# Minibinder design against a DUF4268 domain-containing protein

The target was a DUF4268 domain-containing protein from Crocinitomicaceae.

Target sequence: MLSKEEKKNLRIEFWNKLEKQLENITNPHGSKVKWMNYNTSVKHLYFRMEADEEGARLCIDLQFPDDGIRSLYWEQFLEFNNILTEKFKDLIWIESFEHTNGKTVSRISVSKDGCHLWNRDDWDKMHLFLKINFKKLDEFWTEFGEVFVNLK

Starting binder sequence: MSELERRYEELYAEFKRLAEELRGNPRARDYARKVYAILESNPRPTRGIIRILEFFIEKLKKLQ

The two are predicted to dock like this:
Amino acid sequence: MLSKEEKKNLRIEFWNKLEKQLENITNPHGSKVKWMNYNTSVKHLYFRMEADEEGARLCIDLQFPDDGIRSLYWEQFLEFNNILTEKFKDLIWIESFEHTNGKTVSRISVSKDGCHLWNRDDWDKMHLFLKINFKKLDEFWTEFGEVFVNLK
Amino acid sequence: MSELERRYEELYAEFKRLAEELRGNPRARDYARKVYAILESNPRPTRGIIRILEFFIEKLKKLQ
Repeated sequence: MLSKEEKKNLRIEFWNKLEKQLENITNPHGSKVKWMNYNTSVKHLYFRMEADEEGARLCIDLQFPDDGIRSLYWEQFLEFNNILTEKFKDLIWIESFEHTNGKTVSRISVSKDGCHLWNRDDWDKMHLFLKINFKKLDEFWTEFGEVFVNLK
Repeated sequence: MSELERRYEELYAEFKRLAEELRGNPRARDYARKVYAILESNPRPTRGIIRILEFFIEKLKKLQ
């Protein structure tokens, strides 16, 4: 059984190793990307990576405090459904849920199941999944992000 | 016809005219490919589709 401290250290190591794999990957224009803290240029719209006992996920999180604004962005993402499904297999669309911080969130995600953060033998495939999908998401945002930045 | 449908038809007609005028420009062909892919995904005139059409019309105008 892993201790709380052992789990904390494994989580730090997992993300540090992924960060090193990503550090030289640039966007389609050859510019640097802060993969671990992605700048969407839209406040309350975040691209996030998650890893836990369930697997690995790449998430688009809409955390706008105003429900009307959150719905506006959600509806705009729905207009890109065909383009997104060409890039990502088995997208999961969750219109609303309560995040652990108490905020209402809309989420679009792609997941890899059957892998486990506490199993180092799973890390290579979890890292590969996250890298491939985050690069695809960056390609999408490079092409279409301006449509969302100018949305009001 | 609703106001939304009228605005959609106006923008779609303008988009098609610009895309045809600029068909020799590879950037314009790429914009048209993107717009038609989006419209294929959502065949109804929505506020979201109107915003997308307006955005890409402005992109085409900058190529003129």

All structures and binding outcomes described here were predicted by computation, not measured.

## Round 1: p.Gly48Asn

The p.Gly48Asn variant was predicted to bind less strongly than the starting design. Gly48, in the binder's third helix, had only grazed the target's Gln76 and Glu79. The asparagine variant could not be placed reliably on the target, so no contacts were available to explain the loss.

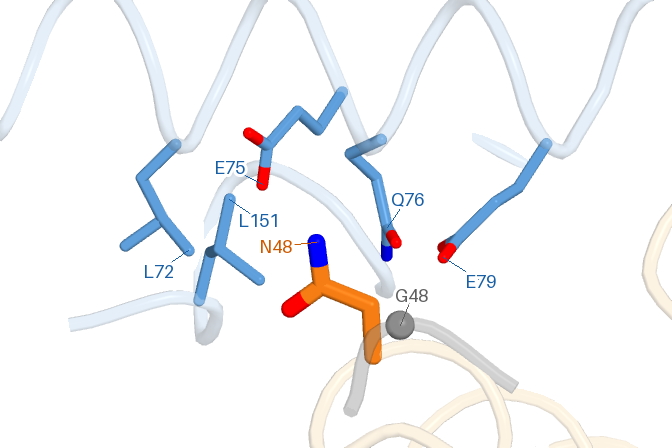
Close-up of p.Gly48Asn near the target's Gln76 and Glu79, with the old side chain in gray, the new one in orange and target residues in blue. Each close-up shows one of several predicted models, with close polar atoms joined by dashes; the discussion ignores those that don't recur across predictions.

## Round 2: p.Gly48Pro/p.Phe55Leu

Checked in silico, p.Gly48Pro/p.Phe55Leu looked like a major downgrade from the starting design. Phe55, further along the third helix, had rested against the target's Glu146, but the variant had no dependable binding geometry. Proline lacks a backbone NH and can distort a helix, although this round alone could not separate the two substitutions.

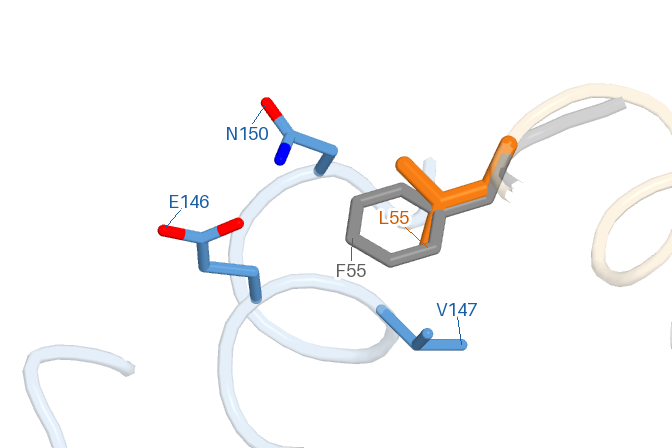
Close-up of p.Phe55Leu by the target's Glu146, Val147 and Asn150, with the variant laid onto the earlier design's pose.

## Round 3: p.Phe55Leu

Per the model, p.Phe55Leu alone left binding about level with the starting design, which was retained. Leucine kept the packing on the target's Glu146 and also reached Val147. Elsewhere, the binder's Lys34 gained a salt bridge to the target's Glu143, while binder Asp30 came close to that same negative charge. An aromatic ring thus seemed dispensable at position 55, which pointed to proline as the likely problem in round 2.

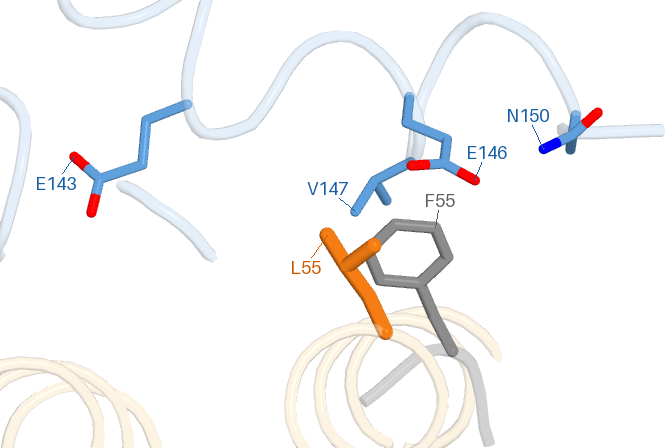
Close-up of p.Phe55Leu with the target's Glu143, Glu146, Val147 and Asn150.

## Round 4: p.Arg47Glu/p.Phe56Arg

The pair p.Arg47Glu/p.Phe56Arg sharply worsened predicted binding relative to the starting design. Neither third-helix residue had touched the target consistently, and the variant's placement was uncertain. Glu47 might have been repelled by the acidic target surface, or Arg56 might have disrupted hydrophobic packing, but neither substitution was tested alone.

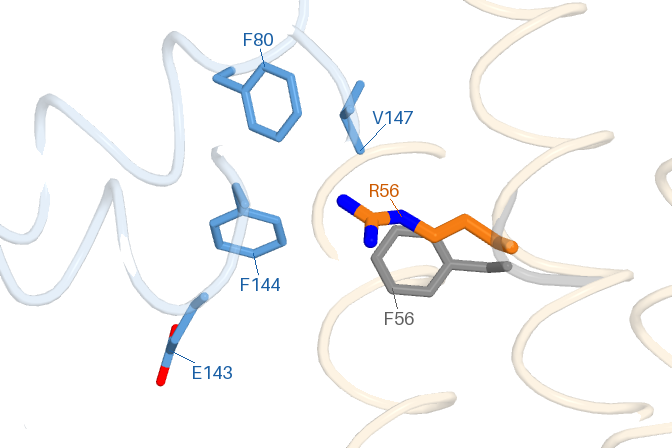
Close-up of p.Phe56Arg by the target's Phe80, Glu143, Phe144 and Val147, with the variant laid onto the earlier design's pose.

## Round 5: p.Phe56Trp

The p.Phe56Trp variant, set against the starting design, was a weaker binder in the model. Phe56 had made no lasting target contact, and the tryptophan variant yielded no trustworthy complex. Keeping an aromatic side chain was not enough, possibly because the larger indole ring fitted poorly.

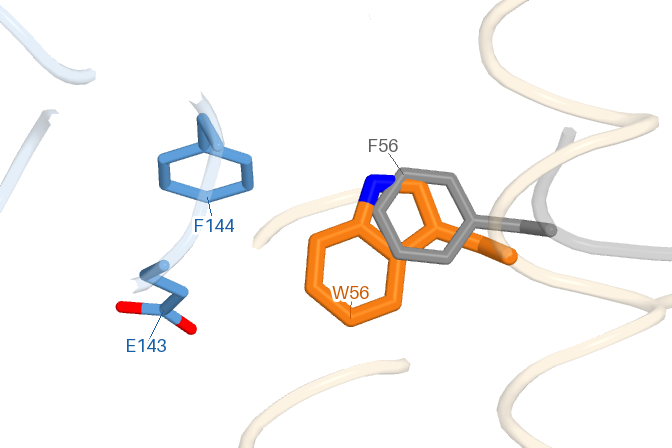
Close-up of p.Phe56Trp with the target's Glu143 and Phe144.

## Round 6: p.Ile49Lys

The p.Ile49Lys variant was predicted to bind more strongly than the starting design and became the best design so far. Ile49, in the third helix, had packed against the target's Glu79. Lysine kept that packing and added a salt bridge, although the binder's Asn42 lost its hydrogen bond to Glu79. Lysine probably suited the position because its aliphatic stem could lie along the glutamate while its amine paired with the carboxylate.

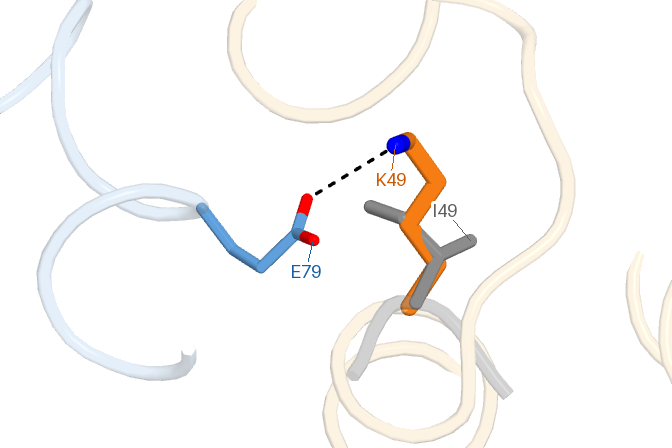
Close-up of p.Ile49Lys with the target's Glu79.

## Round 7: p.Thr46Ser/p.Arg51Phe

In silico, p.Thr46Ser/p.Arg51Phe looked like an upgrade on the best design so far, and both substitutions were carried forward with Lys49. In the loop before the third helix, Ser46 preserved the hydrogen bond that threonine had made to the target's Glu79. Within the helix, Phe51 packed on the target's Leu151, as arginine had. A nonpolar ring is a plausible partner for leucine, but the contacts were similar and neither substitution could be credited separately.

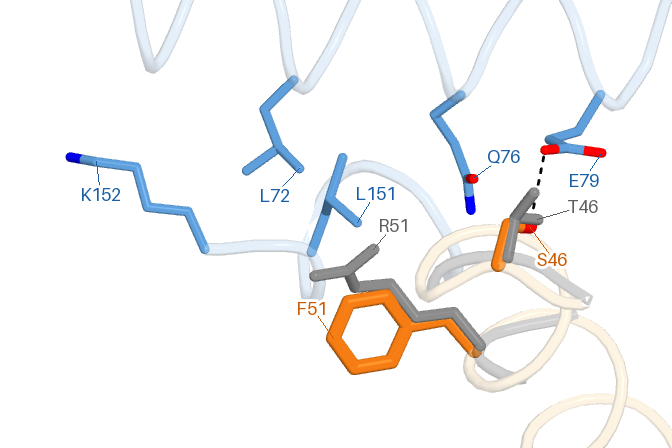
Close-up of p.Thr46Ser/p.Arg51Phe with target residues including Gln76, Glu79 and Leu151.

## Round 8: p.Ala37Ser/p.Ser46Asn

After p.Ala37Ser/p.Ser46Asn, modelled binding moved downward from the best design so far. Position 37, in the binder's second helix, kept its backbone hydrogen bond to the target's Asn82, and Asn46 still hydrogen-bonded to the target's Glu79. The contacts therefore did not explain the decline, which could have come from either substitution or both.

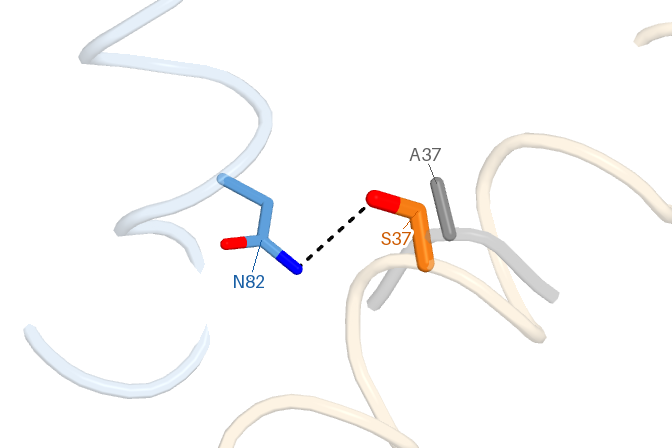
Close-up of p.Ala37Ser with the target's Asn82.

## Round 9: p.Ile38Asp/p.Phe56Tyr

The combination p.Ile38Asp/p.Phe56Tyr was computed to bind far worse than the best design so far. In that design, Ile38 of the second helix packed on the target's Glu79, Phe80 and Ile83, and Phe56 now lay against the target's Phe144. The variant had no reliable docked arrangement. Aspartate would have put a negative charge beside both hydrophobic residues and a glutamate, a likely mismatch, though the tyrosine hydroxyl may also have contributed.

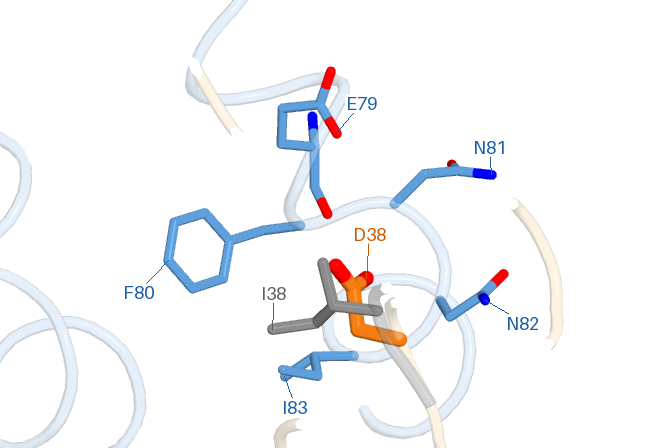
Close-up of p.Ile38Asp with the target's Glu79, Phe80, Asn81, Asn82 and Ile83.

## Round 10: p.Lys34Ile

The p.Lys34Ile variant was a much weaker predicted binder than the best design so far. Lys34, in the second helix, had formed a salt bridge with the target's Glu143 and packed on Phe144. Isoleucine kept only the packing.

The binder's Arg33 took up a salt bridge to Glu143, but other contacts slipped, including those from binder Ala37 to target Asn82 and from binder Ile38 to target Ile83. This suggested that a charge at position 34 helped to seat the helix in a way that its neighbour could not replace.

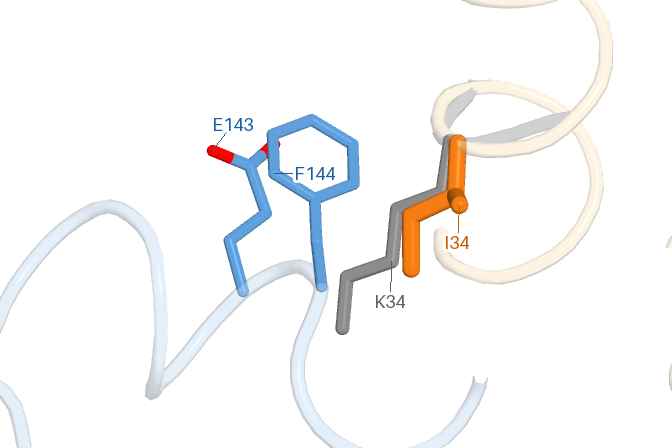
Close-up of p.Lys34Ile by the target's Glu143 and Phe144, with the old binder laid onto the new pose.

## Round 11: p.Ile52Met

The p.Ile52Met variant was expected to bind less strongly than the best design so far. Ile52, in the third helix, had packed on the target's Glu79 and Phe80, whereas methionine touched only Phe80. Both side chains are nonpolar, so the compact, branched shape of isoleucine probably mattered as well.

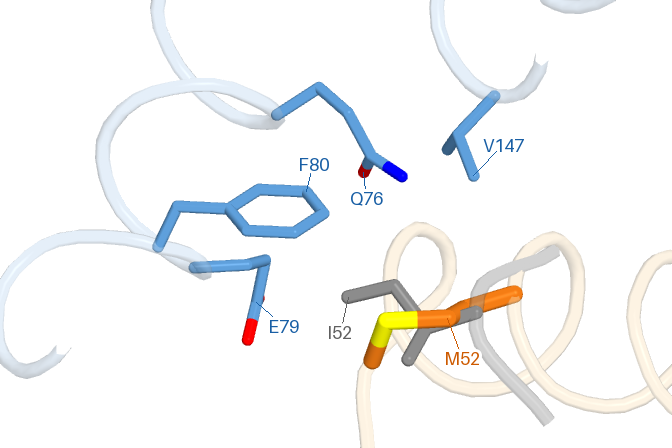
Close-up of p.Ile52Met with the target's Gln76, Glu79, Phe80 and Val147.

## Round 12: p.Ile52Lys

Checked computationally, p.Ile52Lys looked like a severe downgrade from the best design so far. Where isoleucine had covered the target's Glu79 and Phe80, lysine gave no credible bound structure. Being near Glu79 did not make this position equivalent to position 49, presumably because a charge here would be partly buried against Phe80.

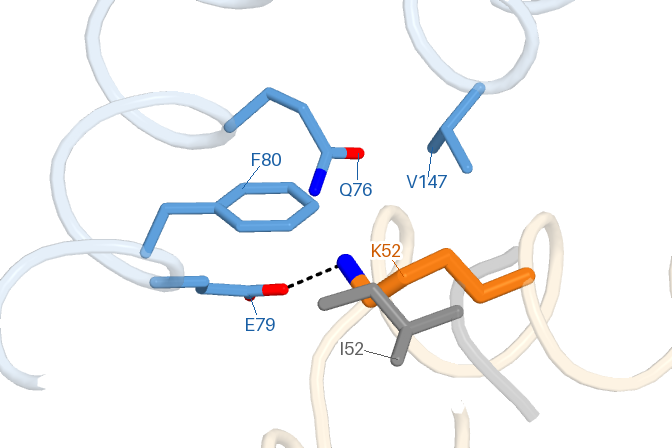
Close-up of p.Ile52Lys with the target's Gln76, Glu79, Phe80 and Val147.

## Round 13: p.Gly48Gln

Per the model, p.Gly48Gln moved binding neither clearly up nor down from the best design so far, and it was not kept. Gly48 had made a backbone hydrogen bond to the target's Gln76, while glutamine instead packed on Glu75, Gln76 and Glu79. Gains elsewhere, including a salt bridge from binder Arg33 to target Glu143, came with losses, including the packing of binder Ile52 on target Phe80.

Position 48 evidently had room for a side chain. Glutamine suits helices better than asparagine or proline, which might explain its better showing, although those were tried on the starting design.

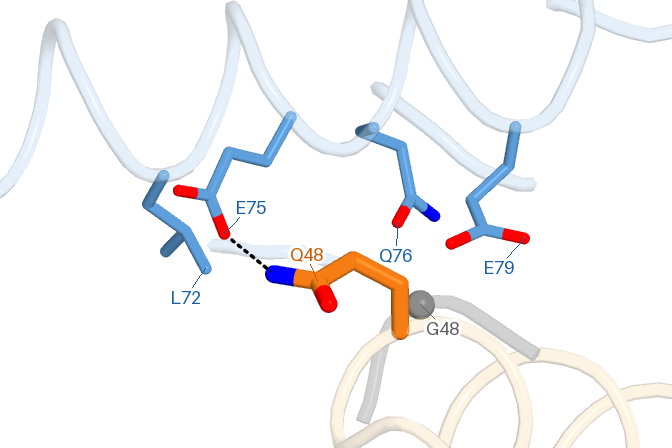
Close-up of p.Gly48Gln with the target's Leu72, Glu75, Gln76 and Glu79.

## Round 14: p.Ile52His

With p.Ile52His, predicted binding worsened greatly relative to the best design so far. Histidine kept isoleucine's contacts with the target's Glu79 and Phe80, reached Val147, and both packed on and hydrogen-bonded to Gln76. However, the binder's second helix lost the links from Lys34 to the Glu143 side chain, Ala37 to Asn82 and Ile38 to Ile83, while forming some others. The polar ring may have unsettled the wider interface. Together with methionine and lysine, it suggested that position 52 needed a compact, nonpolar residue.

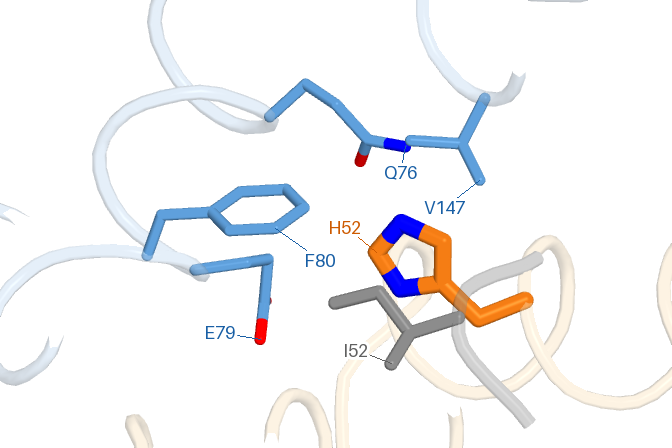
Close-up of p.Ile52His with the target's Gln76, Glu79, Phe80 and Val147.

## Round 15: p.Ile38Asn

Set against the best design so far, the p.Ile38Asn variant was a weaker binder in the model. Asparagine still packed on the target's Phe80 and hydrogen-bonded to the backbone of Glu79, but it lost isoleucine's packing on Glu79 and Ile83. The new bond apparently did not repay the lost nonpolar contact, consistent with the poor result for the Asp38-containing variant.

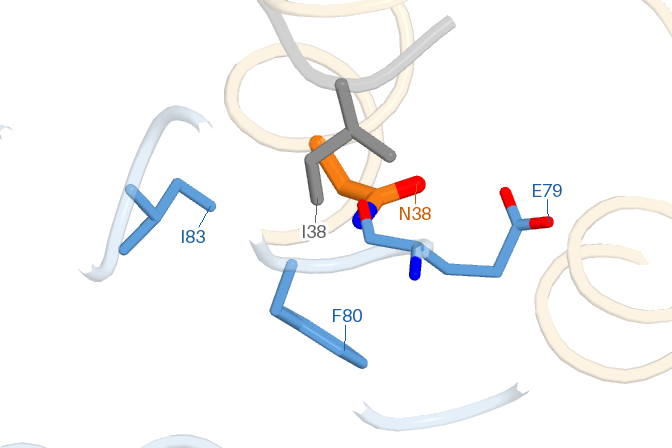
Close-up of p.Ile38Asn with the target's Glu79, Phe80 and Ile83.

## Round 16: p.Tyr36Asp

The p.Tyr36Asp variant was predicted to bind much more strongly than the best design so far and replaced it. Neither tyrosine nor aspartate at this second-helix position made a persistent target contact. Elsewhere, the binder's Arg33 gained a salt bridge to the target's Glu86, and binder Phe55 gained packing on target Phe144. The effect was presumably indirect, perhaps through a change in how the binder's helices sat, but the contacts did not reveal the mechanism.

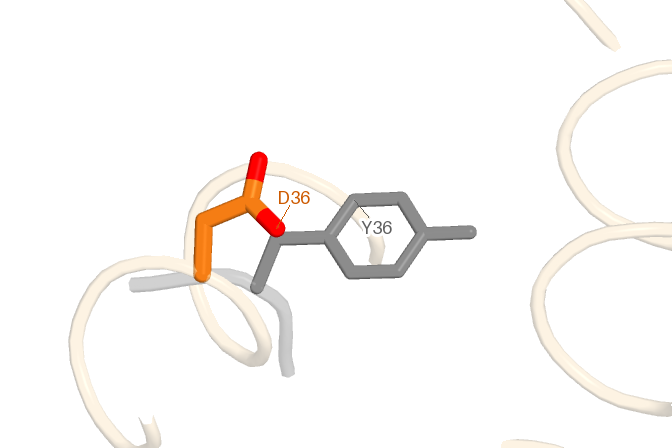
Close-up of p.Tyr36Asp, with no target residue near enough to be drawn.

## The final design

The best design overall carried p.Tyr36Asp/p.Thr46Ser/p.Ile49Lys/p.Arg51Phe. It was predicted to bind far better than the starting design, with a confidently modelled interface.

Final binder sequence: MSELERRYEELYAEFKRLAEELRGNPRARDYARKVDAILESNPRPSRGKIFILEFFIEKLKKLQ

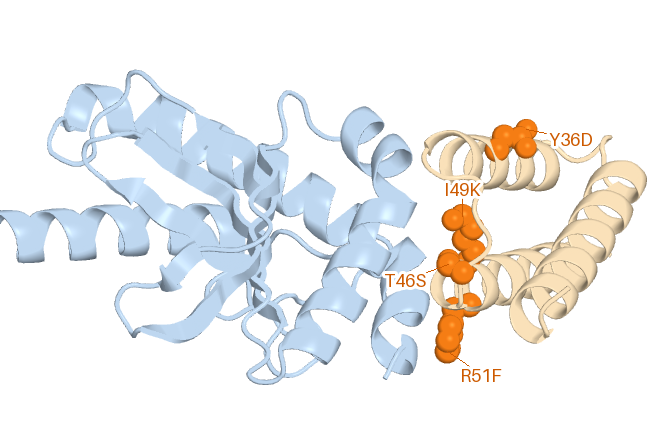
The whole final complex, with the target in pale blue, the binder in pale orange and the side chains that differ from the start as orange spheres.

## What the predictions favored

The predictions favored a nonpolar centre against the target's helical surface. The binder's Ile38 and Ile52 covered the target's Phe80, with Ile38 also reaching Ile83, and isoleucine outperformed the alternatives tried at both positions. Binder Phe55 and Phe56 met the target's Phe144, while binder Phe51 lay on Asn150 and Leu151. Leucine was tolerated at position 55 in the starting design.

Around this centre, the model favored long, positively charged side chains facing target glutamates: Lys49 with Glu79, Lys34 with Glu143 and Arg33 with Glu86. A small hydroxyl residue at binder position 46 also engaged Glu79, and the backbones of binder Ala37 and Gly48 bonded to the target's Asn82 and Gln76. Aspartate was preferred to tyrosine at position 36, despite making no steady contact.

The predictions argued against polar or charged residues at binder positions 38 and 52, methionine at 52, loss of the lysine at 34, tryptophan at 56, and asparagine or, probably, proline at 48. Extra contacts at one position were no guarantee of better predicted binding when others were lost nearby.